# Substitutions in a minibinder against an adenine-specific DNA methyltransferase

The target was a site-specific DNA-methyltransferase (adenine-specific).

Target sequence: MGAGSVFLNTDFSRYILADINNDLISLYNIVKLRTEEYVAEARKLFTPENNHPDVYYQFRTEFNQSQDPFRRALLFLYLNRHGYNGLCRYNLRGEFNVPFWSL

Starting binder sequence: NPEDAPAINLSPSQKAFVKSAVGLLMSLAKILAKKAKIFLKQGKLSKKQAKKVFAVVKKRKNRRKSHDKKGKLTPYVAFKVFLDLVLGLVAAM

Predicted starting complex, target first:
Amino acid sequence: MGAGSVFLNTDFSRYILADINNDLISLYNIVKLRTEEYVAEARKLFTPENNHPDVYYQFRTEFNQSQDPFRRALLFLYLNRHGYNGLCRYNLRGEFNVPFWSL
Amino acid sequence: NPEDAPAINLSPSQKAFVKSAVGLLMSLAKILAKKAKIFLKQGKLSKKQAKKVFAVVKKRKNRRKSHDKKGKLTPYVAFKVFLDLVLGLVAAM
């Protein structure tokens, strides 16, 4: 802990690797099976207006609360595009917790 | 907060996850590329549009900083490749 890297005592110690794997697998299946629908709906998310912290945190909350795999797959893509340094991180409760990346 | 996460070294399990994520993202990119060829045959994409979509992907993968010390795409670049394909299809369709 204190003798190890800061990595073990910071953000990586606060996420569950199983949760990120599940979201990647779900994303894979949605993109494979519902390609045209996914592309059409993704177009609605990637607008200049949505590149904003208020929208980001609203979508992050929606992602963590949604039980619809398709909606989660859309928001997962958005959050990973606009989250800090492309980081994909979850807390111990399985909630995506990456802050907005404003550059 | 980015400063809460500055890990210099990844554990073996985290390194394995990074490799798996890159593999999944590249598999997704291959699926999208195959679908783009189908869209081309269906008239939903022109040849110029398809060429643009694939050119962006190729250019990103060929950048000098796109690979780690072992010549593997980093997870960030793999995700950007996948995102470029999605956004390219969004713009073309």

All structures here were predicted, and each statement about binding rests on a computed assessment of the interface rather than on a measurement.

## Round 1: Phe17Asn

Phe17Asn, in the binder's first helix, was predicted to strengthen binding relative to the starting design. The phenylalanine had rested against target Leu17, Ile20 and Asn21, whereas the smaller, polar asparagine reached only Leu17. Reduced contact did not account for the gain, which may have come from an accompanying change in the binder's position. This variant became the reference.

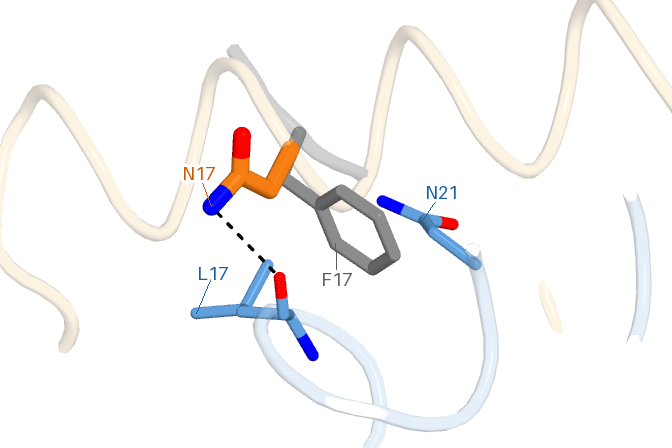
Phe17Asn near target Leu17 and Asn21, with the old binder superimposed on the new pose, the old side chain in gray, the new one in orange and target residues in blue. Each close-up shows one of several predicted models, with close polar atoms joined by dashes; some don't hold up in repeat predictions, and the text doesn't count them.

## Round 2: Leu87Val

With Leu87Val in its third helix, the binder was predicted to bind more weakly than the reference. Leucine had lain against target Phe46, Leu77 and Arg81, and valine no longer reached Leu77. The binder moved and its Asp84 formed a salt bridge with target Arg81, but this apparently did not make up for the shorter hydrophobic side chain.

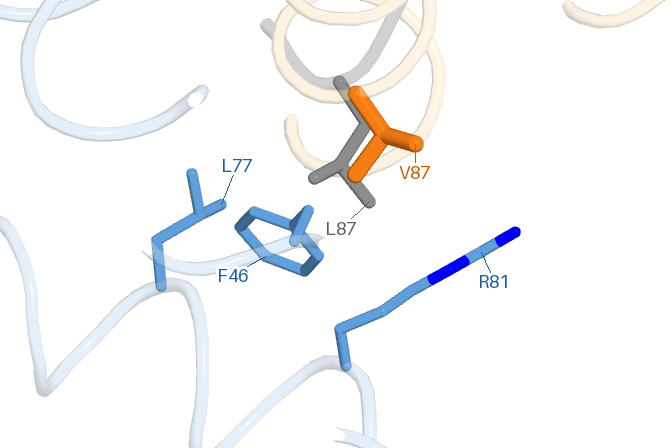
Leu87Val with target Phe46, Leu77 and Arg81.

## Round 3: Phe39Tyr

Phe39Tyr, in the first helix, left predicted binding essentially unchanged, and the reference was kept. Both rings sat against target Thr35 and Glu36 despite some repositioning of the binder. These polar neighbors seemed to accommodate the added hydroxyl without benefiting from it.

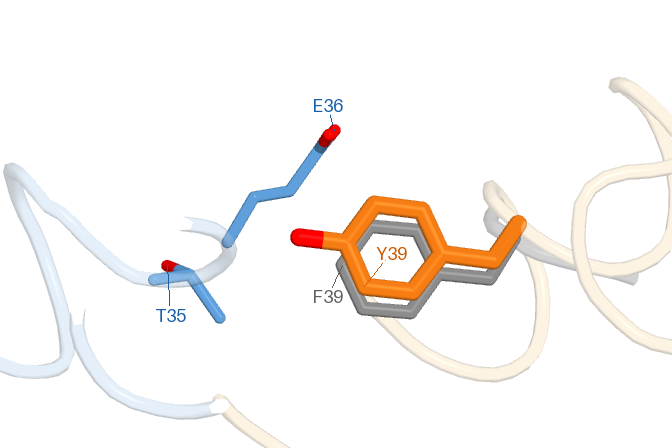
Phe39Tyr with target Thr35 and Glu36.

## Round 4: Val90Trp

Val90Trp, near the end of the third helix, was expected to reduce affinity sharply. Valine had nestled against target Val39, Ala42 and Arg43, with a backbone hydrogen bond to Arg43. The variant could not be placed reliably on the target, plausibly because the indole ring was too large for that space.

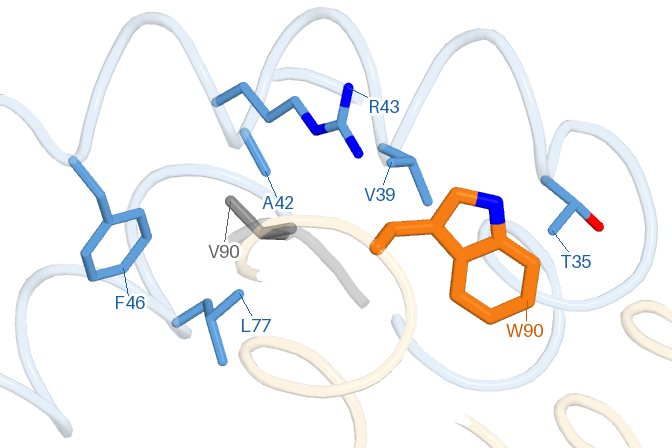
Val90Trp with target residues including Val39, Ala42, Arg43 and Phe46.

## Round 5: Ala5Ser

The Ala5Ser variant, altered in the binder's N-terminal loop, ranked lower than the reference. Alanine had made no consistent contact with the target, and serine only grazed target Val6 as the binder resettled. The contacts offered no clear explanation for the loss.

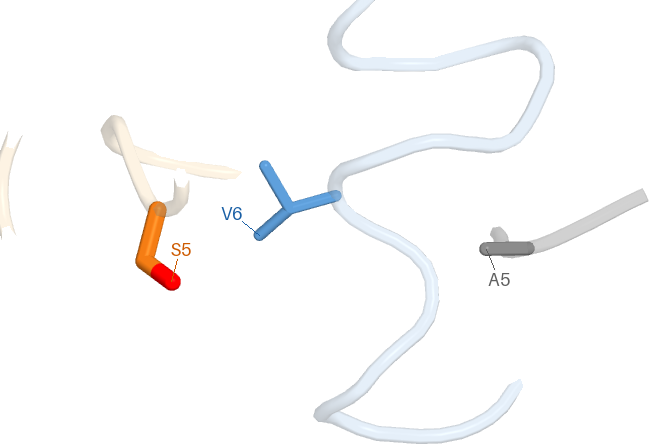
Ala5Ser near target Val6, with the old binder superimposed on the new pose.

## Round 6: Val57Leu and Val90Ile

Together, Val57Leu in the second helix and Val90Ile in the third were predicted to weaken binding greatly. Neither residue at binder position 57 engaged the target. Ile90 exchanged target Val39 for Phe46 and lost the backbone hydrogen bond to Arg43. In the altered pose, binder Phe79 left target Cys88, and binder Leu83 replaced Leu87 against target Leu77. The added bulk may have unseated the third helix, although this round alone could not divide the effect between the substitutions.

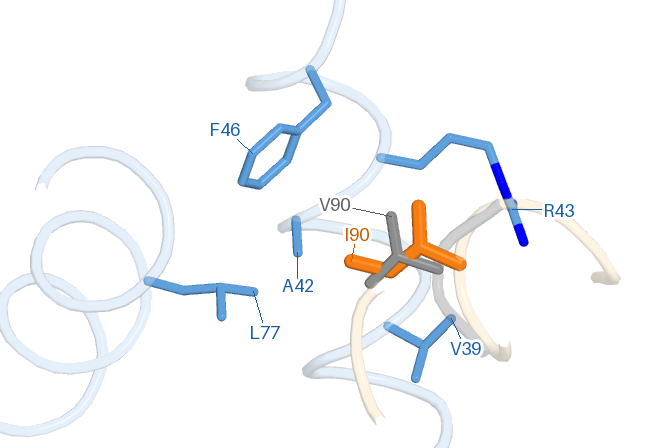
Val90Ile with target Val39, Ala42, Arg43, Phe46 and Leu77.

## Round 7: Lys80Ser

Lys80Ser, in the third helix, was expected to reduce affinity. Lysine had only brushed target Gly86, and serine made no lasting contact. The binder moved, bringing its Leu83 to target Leu77 but separating its Phe79 from target Cys88 and its Val90 from target Val39. The cost therefore appeared to be indirect.

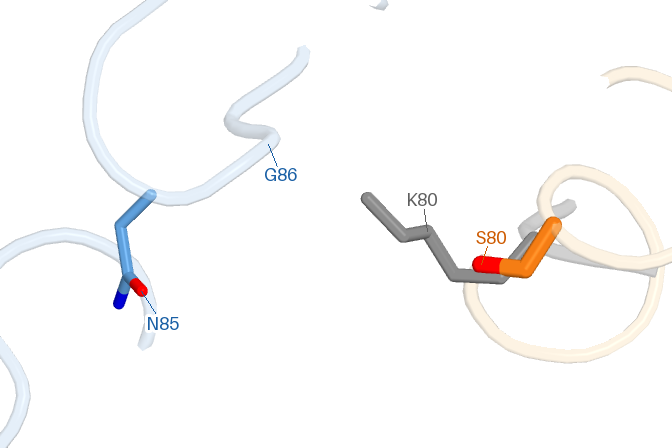
Lys80Ser with target Asn85 and Gly86.

## Round 8: Ala92Thr

A binder carrying Ala92Thr, at the end of the third helix, was predicted to bind more weakly. Alanine's marginal contact with target Arg43 disappeared and the pose changed. So small a contact hardly explained the result, but β-branched threonine favors helices less than alanine does and may have disturbed the helix end.

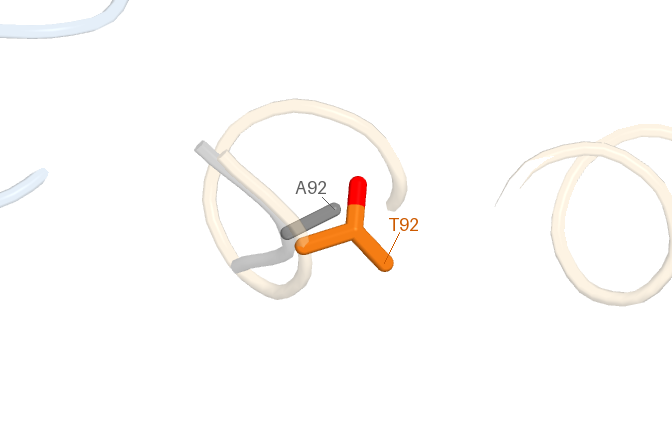
Ala92Thr, with no target residue near enough to be drawn.

## Round 9: Val90Trp and Ala91Val

Combining Val90Trp with Ala91Val in the third helix gave a variant that ranked far lower than the reference. Both original residues had made backbone hydrogen bonds to target Arg43, and no dependable complex was obtained after their replacement. Tryptophan alone had done the same in round 4, so it was sufficient to explain the outcome, and Val91 provided no rescue.

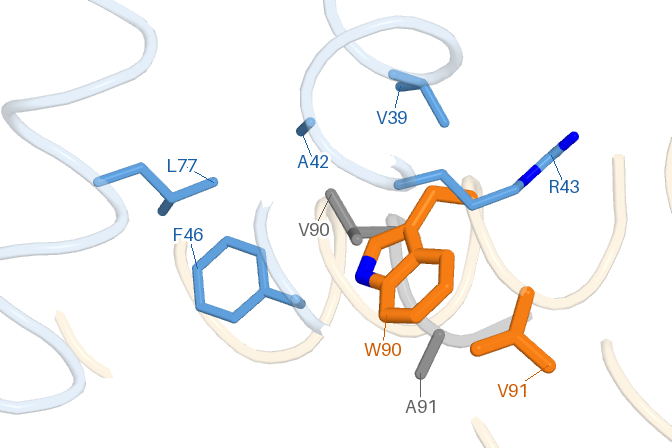
Val90Trp and Ala91Val with target Val39, Ala42, Arg43, Phe46 and Leu77.

## Round 10: Val90Ile

On its own, Val90Ile was predicted to weaken binding. Isoleucine kept the backbone hydrogen bond to target Arg43 but again traded Val39 for Phe46. As the binder moved, its Leu10 met target Leu17 and its Leu87 lost target Leu77. One extra carbon seemed enough to disturb the fit in this reference. The steeper decline in round 6 suggested that Val57Leu had added to the loss there.

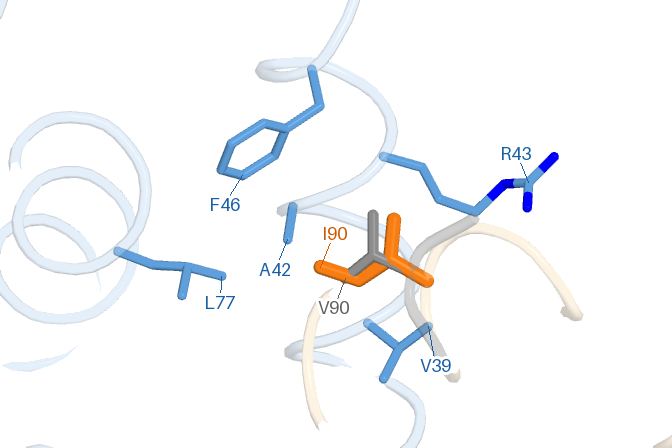
Val90Ile with target Val39, Ala42, Arg43, Phe46 and Leu77.

## Round 11: Ser27His

Ser27His, in the first helix, made no appreciable difference to expected affinity and was not retained. Although the pose changed, neither side chain engaged the target consistently, so the imidazole ring apparently added nothing useful near target Tyr28.

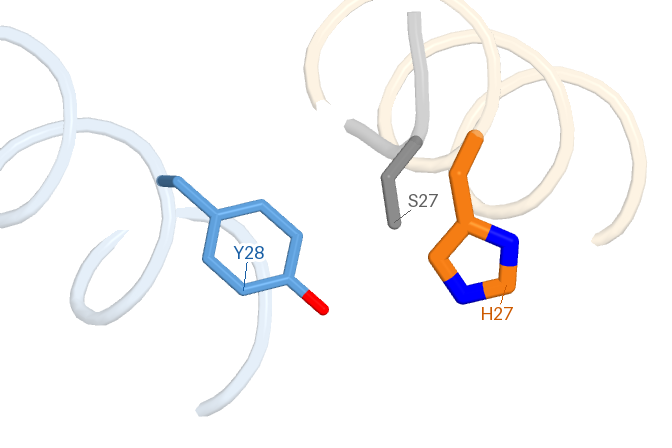
Ser27His near target Tyr28.

## Round 12: Leu32Arg

Leu32Arg, also in the first helix, was predicted to weaken binding severely. Leucine had lain against target Val31, and the arginine variant yielded no trustworthy binding arrangement. A long, charged side chain was probably ill suited to this nonpolar spot, where burial would cost it its hydration.

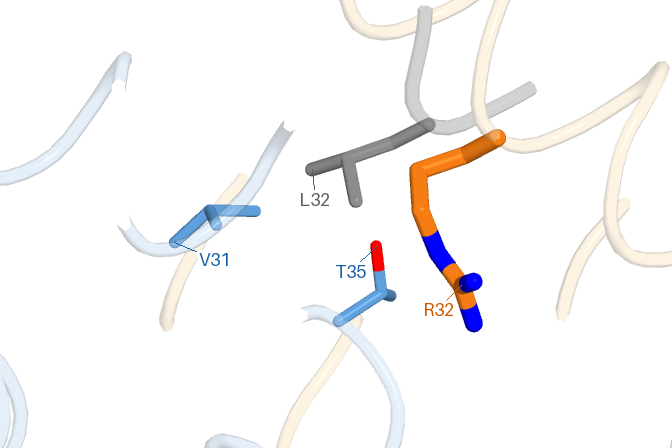
Leu32Arg near target Val31 and Thr35, with the variant superimposed on the earlier design's pose.

## Round 13: Lys35Glu

The charge reversal Lys35Glu in the first helix was expected to reduce affinity. Lysine had rested on target Thr35 and formed hydrogen bonds with it and with the backbone of target Lys32. Glutamate kept none of these interactions in the repositioned binder. It is shorter and cannot donate a hydrogen bond to a backbone carbonyl, which likely contributed to the loss.

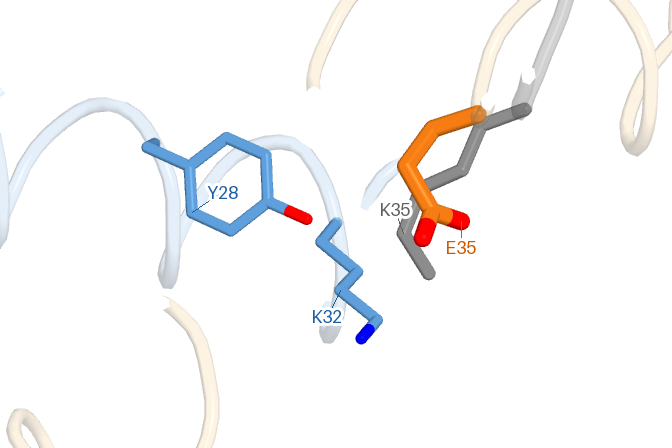
Lys35Glu near target Tyr28 and Lys32, with the old binder superimposed on the new pose.

## Round 14: Val18Ile and Lys44Gly

The variant with Val18Ile in the first helix and Lys44Gly in the following loop ranked lower. Ile18 preserved valine's contact with target Leu17, while Gly44 gave up the salt bridge to target Glu36. Binder Ile31, Leu32 and Lys35 also lost packing contacts, and the new pose brought binder Arg60 near the like-charged target Arg81. The missing salt bridge was a plausible cause, but neither substitution was tested alone.

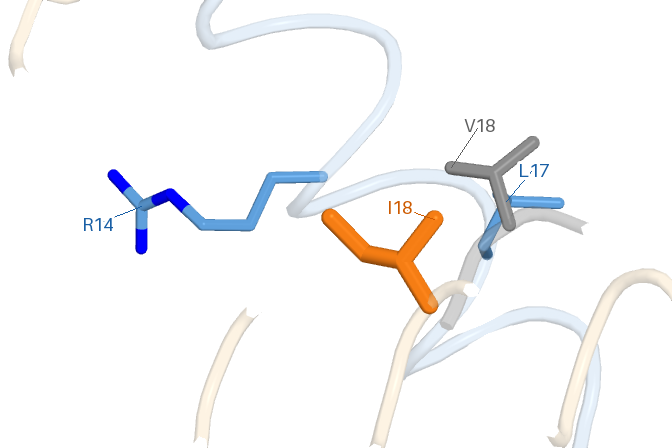
Val18Ile near target Arg14 and Leu17, with the old binder superimposed on the new pose.

## Round 15: Lys80Gln

With Lys80Gln in the third helix, predicted binding stayed about level, and the reference stood. Glutamine skimmed target Gly86 as lysine had, while an adjusted pose brought binder Ser27 to target Tyr28 and binder Leu28 to target Leu27. Taken with round 7, this suggested that side-chain length mattered more than charge at position 80.

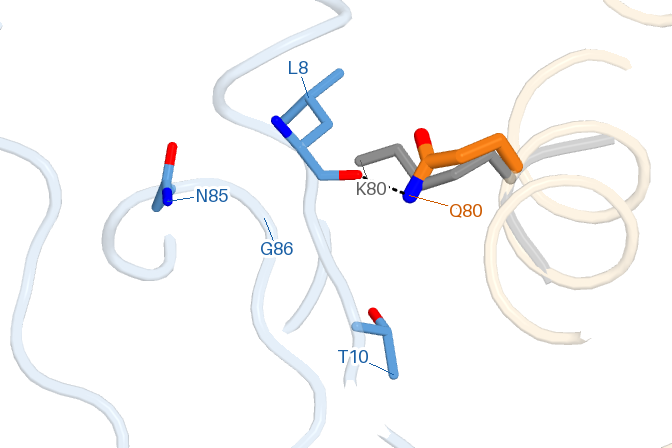
Lys80Gln with target Leu8, Thr10, Asn85 and Gly86.

## Round 16: Ile8Asp and Met26Glu

Ile8Asp in the N-terminal loop and Met26Glu in the first helix were together predicted to strengthen binding greatly. Ile8 had touched target Thr10, Ser13 and Arg14, whereas Asp8 made no sustained contact, and neither residue at position 26 engaged the target.

In the rearranged complex, binder Ser27 lay against target Tyr28 and formed a hydrogen bond with it, and binder Tyr76 bonded to the backbone of target Gly86. Binder Leu25 and Leu32 lost their respective contacts with target Leu24 and Val31. The acidic residues, which suit exposure to water, may have favored a better seating of the helices, but neither could be credited individually. The pair was carried forward in the new reference.

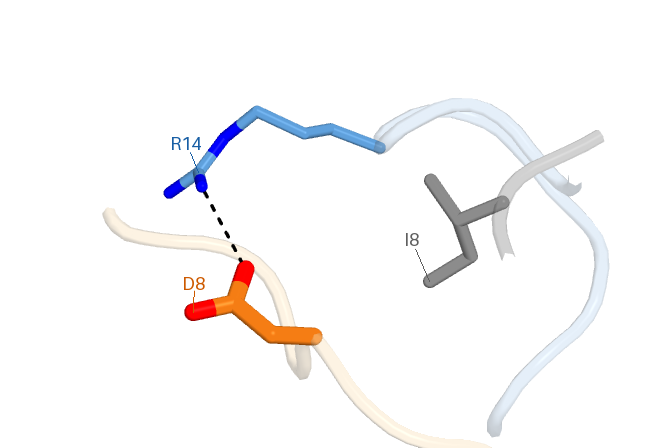
Ile8Asp near target Arg14, with the old binder superimposed on the new pose.

## Round 17: Val22Leu and Phe39Val

Introducing Val22Leu and Phe39Val into the first helix was expected to reduce affinity substantially. Position 22 remained out of contact, and Val39 lost the ring's interactions with target Thr35 and Glu36. The binder moved, parting its Ser27 from target Tyr28 and its Leu24 from the target's Leu24. Since tyrosine had been tolerated at position 39, removal of the ring was a reasonable explanation, though Leu22 may have contributed.

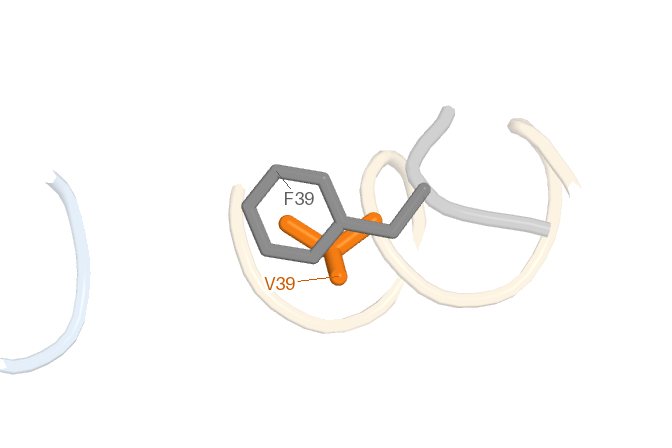
Phe39Val, with the old binder superimposed on the new pose and no target residue near enough to be drawn.

## Round 18: Asn17Phe

With Asn17Phe, which restored the original first-helix residue, the binder was predicted to bind more tightly. Asn17 had been disengaged in the reference, while the ring covered target Leu17, Ile20, Asn21 and Leu24. The pose adjusted, and binder Ser13, Gln14 and Phe79 gained target Arg14, Leu17 and Asn80, respectively. Binder Phe39 lost target Thr35, and binder Tyr76 lost its hydrogen bond to Gly86.

The contrast with round 1 suggested that the ring suited this largely hydrophobic patch only in the arrangement adopted with Asp8 and Glu26. This variant became the reference.

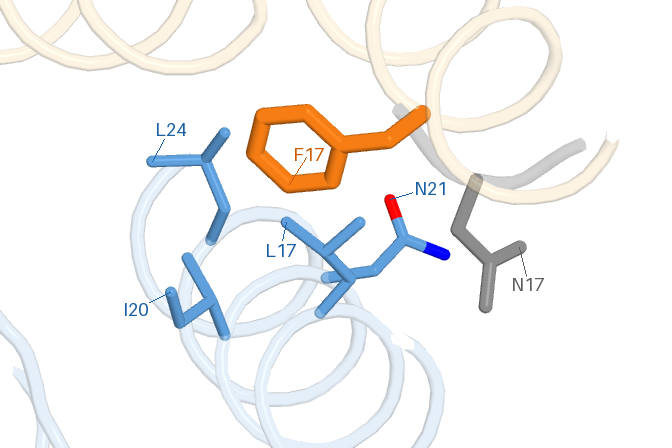
Asn17Phe with target Leu17, Ile20, Asn21 and Leu24, with the old binder superimposed on the new pose.

## Round 19: Pro2Leu and Val90Ile

Pro2Leu in the N-terminal loop, paired with Val90Ile in the third helix, ranked about the same as the reference and was not adopted. Leu2 reached target Ile20, where proline had been uninvolved. Ile90 kept target Ala42 and the backbone hydrogen bond to Arg43, but leaned on Val39 in place of Arg43. Binder Leu83 gained target Leu77, and binder Val86 lost target Leu27. Either isoleucine fitted this reference better than the earlier one, or Leu2 offset its cost.

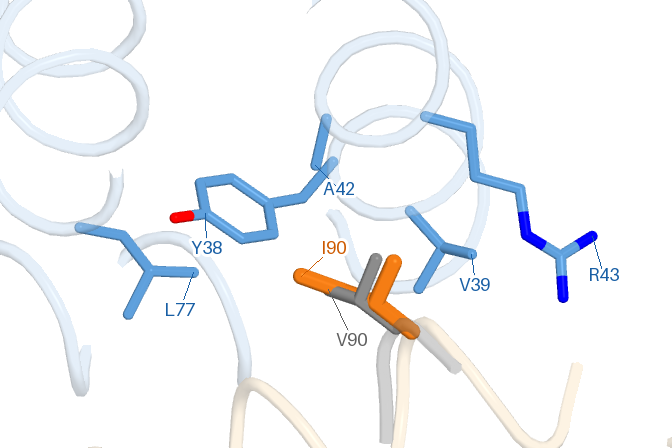
Val90Ile with target Tyr38, Val39, Ala42, Arg43 and Leu77.

## Overall best design

The best design came from round 18. It differed from the start only by Ile8Asp and Met26Glu, yet it was predicted to bind far more tightly, with a confidently modelled interface.

Final binder sequence: NPEDAPADNLSPSQKAFVKSAVGLLESLAKILAKKAKIFLKQGKLSKKQAKKVFAVVKKRKNRRKSHDKKGKLTPYVAFKVFLDLVLGLVAAM

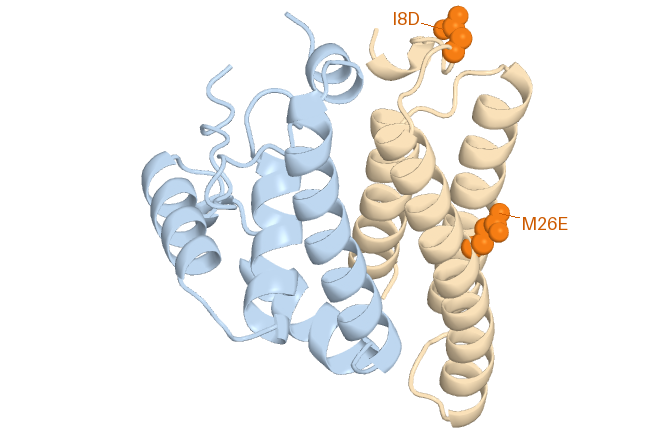
The final complex, with the target in pale blue, the binder in pale orange and the side chains that differ from the start as orange spheres.

## What the predictions favored

The predictions favored a largely hydrophobic face built from the binder's first and third helices. In the first, Phe17, Leu24, Leu28 and Ile31 followed the target helix from Leu17 to Lys32. In the third, Phe79, Phe82, Leu83 and Val86 covered a surface that included target Leu24, Leu27, Phe76 and Leu77. Position 87 did better with leucine than valine against target Phe46, Leu77 and Arg81. Position 90 favored compact valine beside target Ala42 and Arg43, with isoleucine never an improvement.

At the polar margin, the favored binder had Ser27 to hydrogen-bond with target Tyr28, Lys35 to bond with target Lys32 and Thr35, and an aromatic ring at 39 and a lysine at 44 facing target Glu36. A long polar side chain suited position 80. Acidic residues at 8 and 26 helped as a pair without steady contacts of their own, and phenylalanine at 17 was preferred only in their presence.

The predictions argued most strongly against tryptophan at binder position 90 and arginine at 32, and also against glutamate at 35, serine at 5 or 80 and threonine at 92. Variants that removed the ring at 39 or the lysine at 44, or placed leucine at 57, ranked lower too, although each carried a second substitution.